# Nanobody design against the copper chaperone CopZ

Target, CopZ from Sulfobacillus (possibly a single domain of the protein): MLTYDLKITGMHCVDCAHKVEAALQAVPGVTAAHVHYLKRRAQVTVENPTIVVDHLRQAVQAAGYDATPG

Starting nanobody (VHH): QVQLQESGGGLVQPGGSLRLSCAASGSIDSSSFMGWYRQAPGKQREPVAISTTDGFAAYAEPVKGRFTISRDNAQNKVYLQMNSLKPEDTAVYYCWLFAVSTKEESWGQGTQVTVSS

Co-folded model of the target and the binder:
């Protein structure tokens, strides 16, 4: 299992972080997701290293935010 | 198709550092993941770190905070900076490439890393 570290943009409140976390946790193949509001970061653990990171970004975007490597 | 050549392995004392390098050649997909796996004696090969073309990185829990993956897309090279090495990091380290468009994996021949006093 591997953990991605994503920069999350557009979060303006703690409730935003819970929405991002739930969206990431719902992606198939994600075993854990933790969002750190003050750091603007998410740590996402996946079962398969070939899971396309675009699916993670798309889930964050669908929730109203964005994920970047930065 | 794709050929991977690792370098930088060796013997180092606990707490030491090594930097692994891997050069990819051949028909390289513009959208590819590159990374490192390792295999200790008597164990299954396990993923260590992955870098995507767009710069996202992922790490296995035992190496987070100690290892850093980086990538030179122009030269199709990937690097693994390994700091604070422990005896449990002793393994053969394999360069790995995953071509996203074809879903094909490519593997290097491996480079030995030994952490021992």
């Amino acid at each position: 299992m591997l953990t991605y570290d994503l920069k999350i943009t557009g979060m303006h409140c703690v409730d935003c972080a819970h929405k991002v976390e739930a969206a990431l946790q719902a992606v198939p193949g994600v075993t854990a997701a933790h969002v750190h509001y003050l750091k603007r970061r998410a740590q996402v653990t996946v079962e398969n290293p070939t899971i396309v990171v675009d699916h993670l970004r798309q889930a964050v975007q669908a929730a109203g935010y964005d994920a970047t490597p930065g | 198709q794709v050929q991977l050549q690792e370098s930088g392995g060796g013997l180092v004392q606990p707490g030491g550092s090594l930097r692994l390098s891997c050069a990819a050649s051949g028909s390289i997909d513009s959208s590819s993941f590159m990374g490192w796996y390792r295999q200790a004696p008597g164990k299954q090969r396990e993923p260590v770190a992955i870098s995507t073309t767009d710069g996202f990185a992922a790490y296995a829990e035992p190496v987070k905070g100690r290892f850093t993956i980086s990538r030179d897309n122009a030269q199709n090279k990937v690097y693994l900076q390994m700091n604070s090495l422990k005896p449990e990091d002793t393994a053969v380290y394999y360069c790995w490439l995953f071509a996203v468009s074809t879903k094909e994996e490519s593997w290097g021949q491996g480079t030995q890393v030994t952490v021992s006093s």

The site on CopZ combines strand residues (Leu2 to Leu6, and Thr68), loop residues (Pro49, Thr50 and Pro69) and the helix carrying Val53 and Asp54. In the binder's CDR2, Phe56 lies against target Tyr4, Leu6, Val53, Thr68 and Pro69, Ala58 meets target Leu2 and Tyr4, and Tyr59 forms a backbone hydrogen bond with target Thr3. Binder Pro47 and Ile50 cover target Leu2, while binder Phe33, Trp96 and Phe98 gather around target Thr50.

All structures and outcomes here come from computational modelling and scoring of the interface, not from experiment. Each candidate is made from the best design so far, called the parent. Replacements are always in the binder, and numbering runs sequentially along each chain rather than by an antibody scheme.

## 1. Gly55→Trp and Ala58→Leu

With Gly55→Trp and Ala58→Leu, both in CDR2, the candidate scores far below the parent. Gly55 only grazes target Pro69 in the parent, while the methyl group of Ala58 fits against target Leu2 and Tyr4. The candidate cannot be placed reliably on CopZ, so its contacts are unknown. Leucine may crowd the target strand, or the loop may need the backbone freedom of glycine.

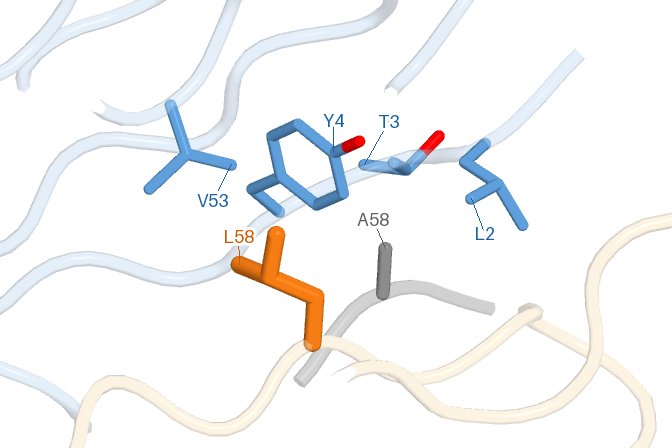
Ala58→Leu beside target Leu2, Thr3, Tyr4 and Val53, with the old side chain in gray, the new one in orange and the target's residues in blue. Here and below, any dashes link polar atoms that lie close in one sampled model; only those that persist from model to model count as bonds in the text.

## 2. Phe33→Ile and Phe56→His

Phe33→Ile in CDR1 and Phe56→His in CDR2 leave the ranking about level with the parent's, and neither is kept. Ile33 gives up the phenylalanine's contact with target Thr50 and only brushes target Pro49 and Ile51, while binder Trp96 gains contact with that proline. His56, flat like phenylalanine but more polar, keeps the same neighbours. The replacements may each be neutral, or their effects may cancel.

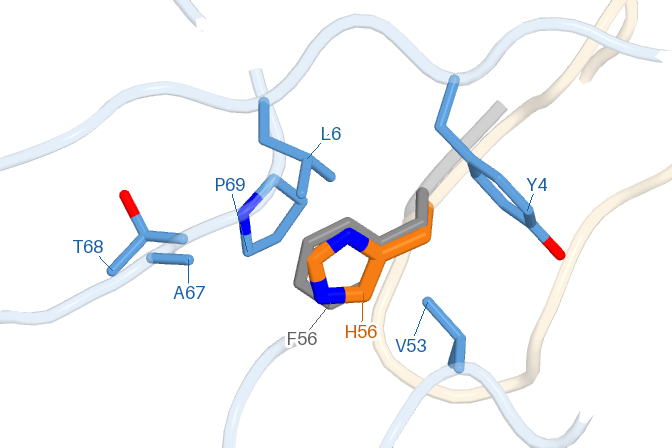
Phe56→His among target Tyr4, Leu6, Val53, Thr68 and Pro69.

## 3. Phe33→Ile and Ser101→Arg

Pairing Phe33→Ile with Ser101→Arg makes predicted binding much stronger, and this candidate becomes the parent. Ile33 again trades target Thr50 for a light touch on target Pro49, and now binder Tyr37, Pro47 and Trp96 all settle against that proline. Removing the ring plausibly lets the target loop sit closer to these hydrophobic side chains. Position 101 in CDR3 has no steady target contact as serine or arginine, though an indirect contribution cannot be excluded.

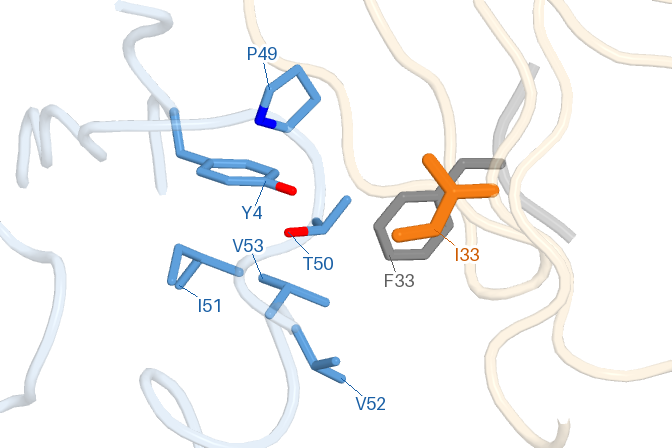
Phe33→Ile near target Tyr4 and the stretch from Pro49 to Val53.

## 4. Thr52→Ser and Ala58→Tyr

The candidate carrying Thr52→Ser and Ala58→Tyr ranks far lower than the parent. Before the change, Thr52 in CDR2 skims target Tyr4 and Val53, and Ala58 rests against target Leu2, Thr3 and Tyr4. Afterwards no dependable binding arrangement emerges. A tyrosine ring in a space suited to a methyl group seems a likelier cause than the small trim at 52, but the two are not separated.

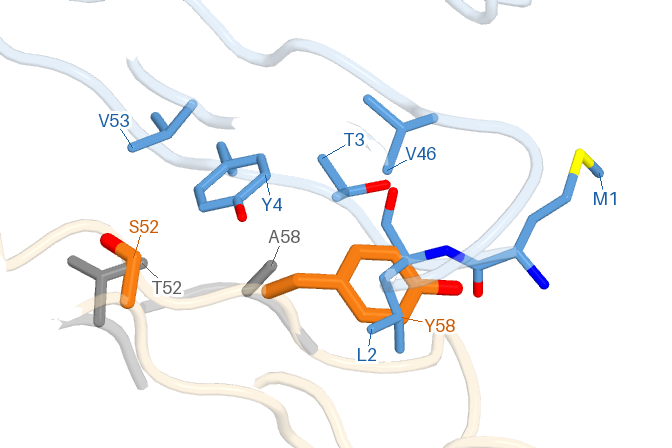
Ala58→Tyr and Thr52→Ser laid onto the parent's pose, near target Leu2, Thr3, Tyr4 and Val53.

## 5. Ser31→Asn and Ala57→Thr

Ser31→Asn with Ala57→Thr scores above the parent, and both replacements are carried forward. Ser31 in CDR1 has no lasting contact with CopZ, whereas the longer asparagine hydrogen-bonds to target Asp54 on the helix. A neutral amide is a good donor to a carboxylate. Position 57 in CDR2 stays in only marginal contact with target Thr3, Tyr4 and Asp5, so the new bond is the more visible explanation, although threonine may contribute.

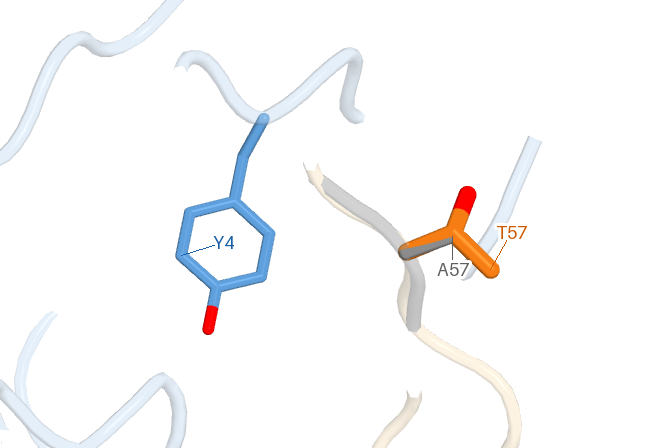
Ala57→Thr next to target Tyr4.

## 6. Phe56→Met and Phe98→Met

Predicted binding is much weaker after Phe56→Met and Phe98→Met. In this parent, Phe56 fills a pocket lined by target Tyr4, Leu6, Val53, Arg57, Ala67, Thr68 and Pro69. Methionine loses the Tyr4 and Val53 side of it. In CDR3, Met98 still meets target Thr50 as the phenylalanine does. Hydrophobicity alone appears insufficient at one or both positions, perhaps because a flexible chain cannot match the broad face of a ring.

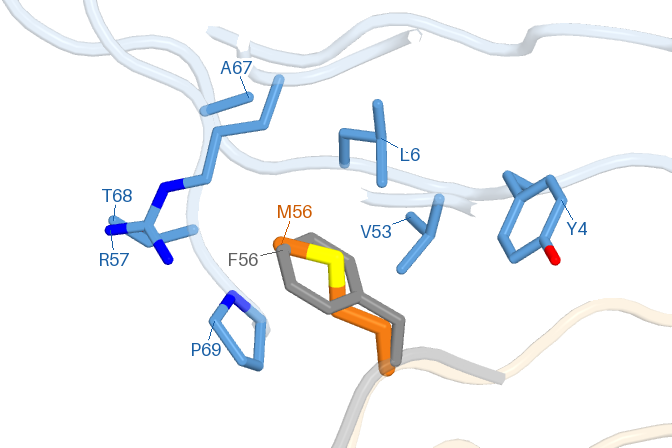
Phe56→Met among target Tyr4, Leu6, Val53, Arg57 and Pro69.

## 7. Thr52→Tyr and Val100→Ile

Thr52→Tyr and Val100→Ile put the candidate far below the parent. Tyr52 retains the threonine's contact with target Val53, lies against target Tyr4, and hydrogen-bonds to that tyrosine and to the backbone of target Pro49 and Ile51. Elsewhere the interface thins. Binder Tyr37 and Pro47 leave target Pro49, binder Phe56 leaves target Tyr4, and Ile100 in CDR3 lacks the valine's contact with target Val52. The large ring may make its new bonds at the price of wedging the surfaces apart.

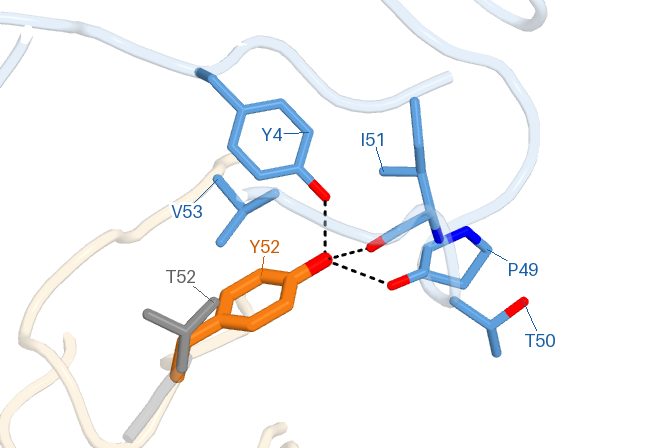
Thr52→Tyr with target Tyr4, Pro49, Thr50, Ile51 and Val53.

## 8. Thr52→Val and Ala58→Glu

Combining Thr52→Val with Ala58→Glu gives a candidate that ranks far lower. The parent holds Thr52 against target Val53 and Ala58 against target Leu2 to Tyr4, but the new complex is too uncertain to describe. Valine is close to threonine in size, so suspicion falls mainly on glutamate, which brings both length and charge to a close-fitting spot.

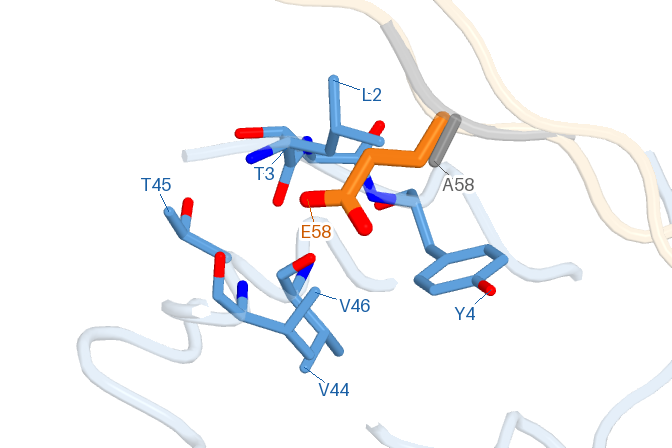
Ala58→Glu laid onto the parent's pose, with target Leu2 to Tyr4 and Val44 to Val46.

## 9. Phe56→His and Lys103→Gly

With Phe56→His and Lys103→Gly, predicted binding is much weaker than the parent's. His56 keeps target Tyr4, Val53, Thr68 and Pro69 but loses Leu6, Arg57 and Ala67, suggesting that the smaller, polar ring fills the pocket less well. Histidine shows no net cost in candidate 2, but there both the parent and the accompanying replacement differ. Position 103 has no steady target contact in either form, although glycine could loosen CDR3.

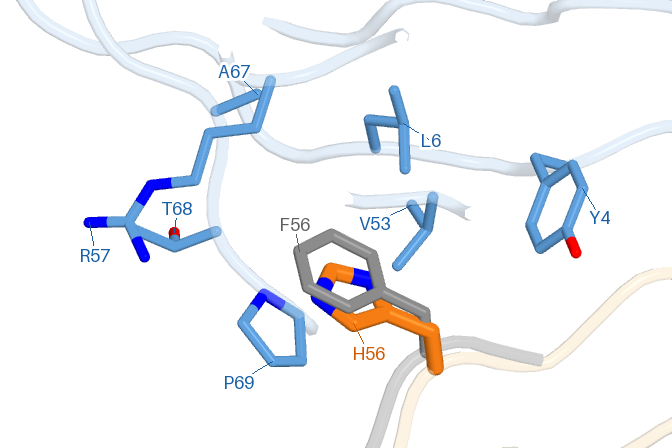
Phe56→His surrounded by target Tyr4, Leu6, Val53, Arg57 and Ala67 to Pro69.

## 10. Tyr59→Val and Phe98→Thr

The candidate with Tyr59→Val and Phe98→Thr scores far below the parent. Val59 preserves the bond to target Thr3, which uses only main-chain atoms. The short Thr98 hardly reaches target Thr50, where phenylalanine sits snugly, and binder Tyr37 and Pro47 come away from target Pro49. A looser hold on this target loop is the likely cost, and either replacement could contribute to it.

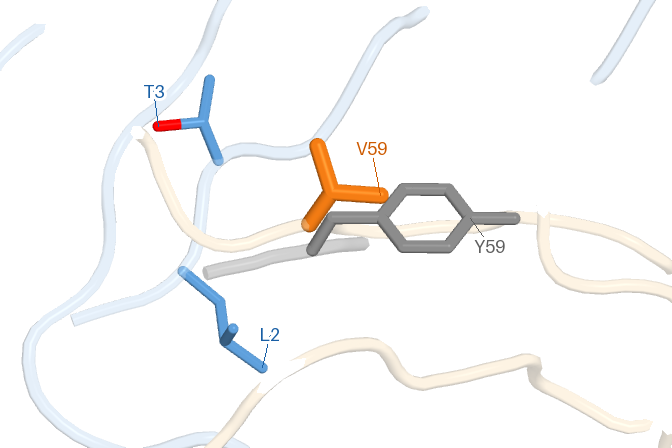
Tyr59→Val opposite target Leu2 and Thr3.

## 11. Ala58→Thr and Tyr59→Met

Ala58→Thr together with Tyr59→Met ranks far lower than the parent. No trustworthy placement on CopZ is found, so neither the fit of position 58 against target Leu2 to Tyr4 nor the backbone bond from position 59 to target Thr3 can be confirmed. That bond survives a different side chain in candidate 10, which suggests that the trouble lies at 58, where even a small branched residue may be too much.

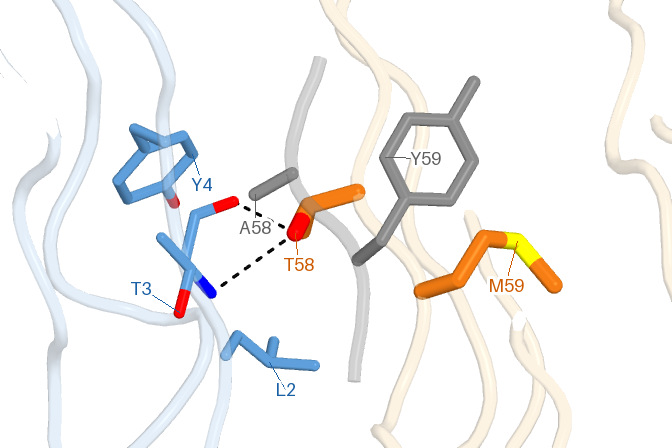
Ala58→Thr and Tyr59→Met alongside target Leu2, Thr3 and Tyr4.

## 12. Asn31→Arg and Trp96→Met

Asn31→Arg and Trp96→Met yield much weaker predicted binding. Arg31 turns the hydrogen bond with target Asp54 into a salt bridge, and binder Ile33 gains contact with target Thr50. However, where tryptophan covers target Pro49 and Thr50, Met96 only grazes the threonine. Losing the broad indole surface probably outweighs any gain from the charge pair, though the effect of arginine alone is unknown.

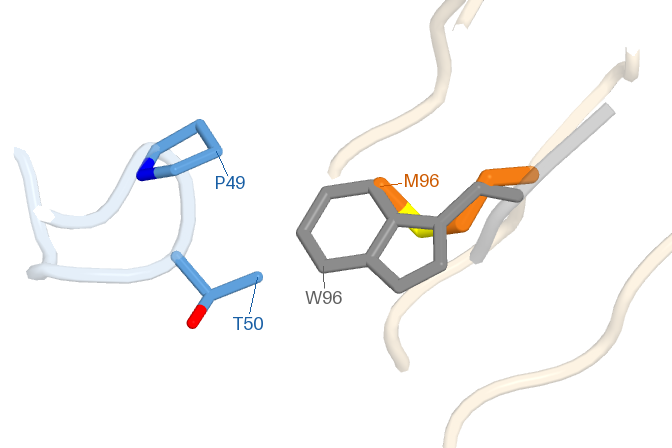
Trp96→Met by target Pro49 and Thr50.

## 13. Asn31→Asp and Lys103→Gly

After Asn31→Asp and Lys103→Gly, the candidate scores below the parent. Aspartate has nearly the shape of asparagine, but it puts a negative charge beside target Asp54 in place of a hydrogen bond donor, so repulsion is a reasonable explanation. Position 103 again makes no steady contact. Candidate 9 shares Gly103 and falls further, hinting that histidine at 56 costs more than aspartate at 31.

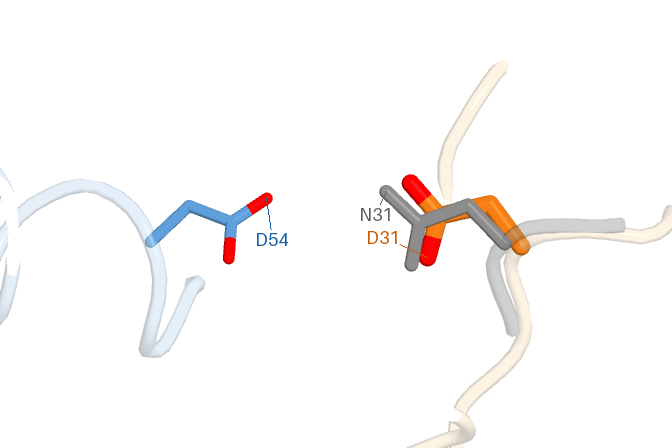
Asn31→Asp near target Asp54.

## 14. Phe56→Trp and Phe98→Val

The ranking is far lower with Phe56→Trp and Phe98→Val. Trp56 keeps most of the pocket contacts but loses target Arg57, and binder Pro47 parts from target Pro49. Val98 still rests on target Thr50. These modest changes do not fully explain so large a drop. The indole may fit the pocket awkwardly, or valine may cover the target loop too thinly.

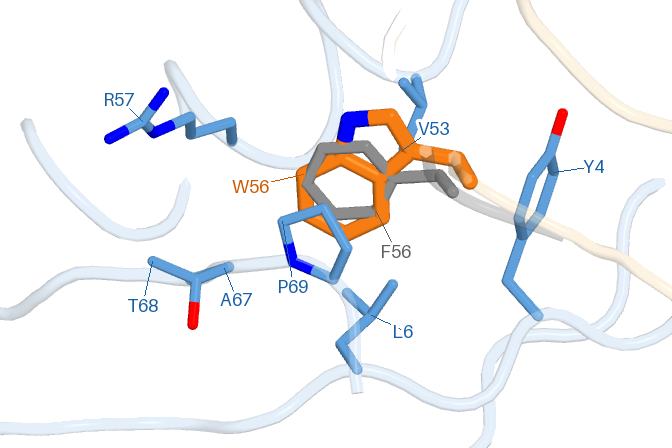
Phe56→Trp among target Tyr4, Leu6, Val53, Arg57 and Pro69.

## 15. Asp54→Arg and Val100→Leu

Making Asp54→Arg and Val100→Leu in the binder leaves the candidate far below the parent. Binder Asp54 in CDR2 sits close to the target's own Asp54, and arginine converts that like-charge pair into a salt bridge. It also approaches target Arg57, so one repulsion is exchanged for another. Meanwhile Leu100 only brushes target Val52, against which valine fits closely. Either change could account for the loss.

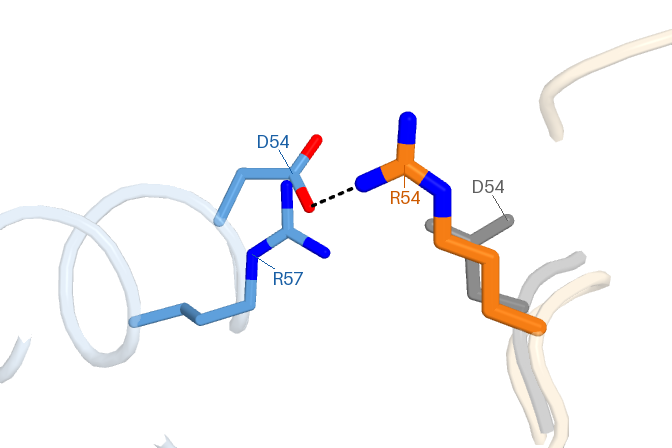
Binder Asp54→Arg with target Asp54 and Arg57.

## 16. Phe56→Met and Ala58→Trp

Phe56→Met plus Ala58→Trp ranks far lower than the parent. The parent's ring in the pocket and its alanine against target Leu2 to Tyr4 are both gone, and the complex cannot be modelled with confidence. Met56 still allows a defined interface in candidate 6, which points to the bulk of Trp58 as the likelier disruption.

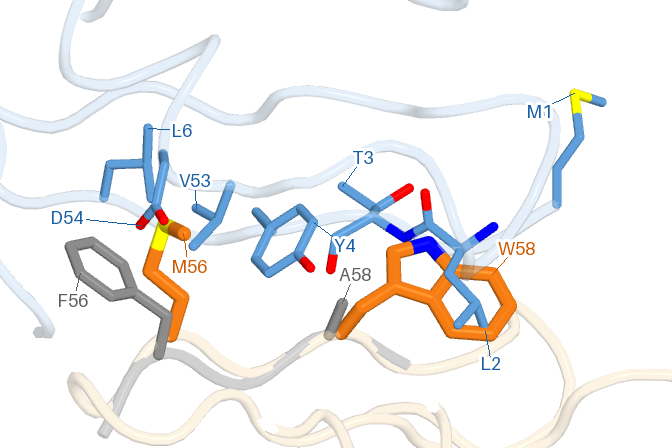
Phe56→Met and Ala58→Trp laid onto the parent's pose, near target Leu2, Thr3, Tyr4, Leu6 and Val53.

## The resulting design and what CopZ asks of a binder

The best design is candidate 5, which ranks far higher than the start and has a confidently predicted interface. It carries Ser31→Asn, Phe33→Ile, Ala57→Thr and Ser101→Arg.

Final sequence: QVQLQESGGGLVQPGGSLRLSCAASGSIDSNSIMGWYRQAPGKQREPVAISTTDGFTAYAEPVKGRFTISRDNAQNKVYLQMNSLKPEDTAVYYCWLFAVRTKEESWGQGTQVTVSS

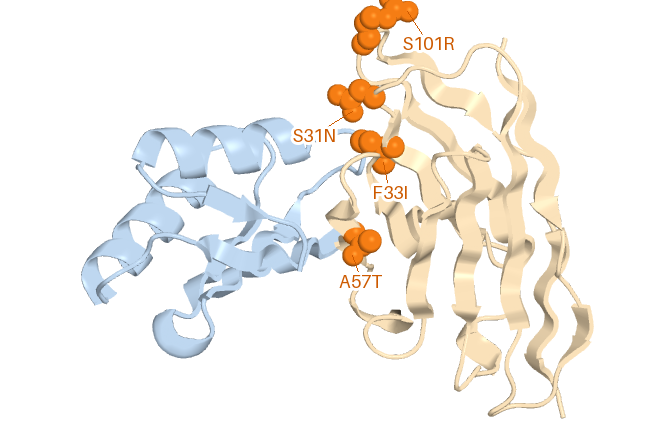
The whole final complex, with CopZ in pale blue, the binder in pale orange and the side chains that differ from the start as orange spheres.

The predictions favor a CDR2 that lies close along the target's first strand, with a backbone bond from binder position 59 to target Thr3 and a very small side chain at 58. Every candidate that enlarges Ala58 loses a reliable placement, albeit always alongside a second replacement. At binder position 56 they favor phenylalanine, whose nonpolar ring spans the pocket from target Tyr4 to Arg57.

Around target Pro49 and Thr50, the preferred surface is broad and hydrophobic: aromatic residues at binder positions 96 and 98, supported by Tyr37, Pro47 and Ile50, with isoleucine at 33 apparently leaving them room. Compact binder residues Thr52 and Val100 suit target Val53 and Val52 respectively, and a neutral donor such as binder Asn31 suits target Asp54.

The predictions argue against bulk at binder positions 52 and 58, a negative charge at 31, and giving up the rings at 56, 96 or 98. They also disfavor adding a hydrogen bond or salt bridge when the same design gives up close nonpolar contact elsewhere.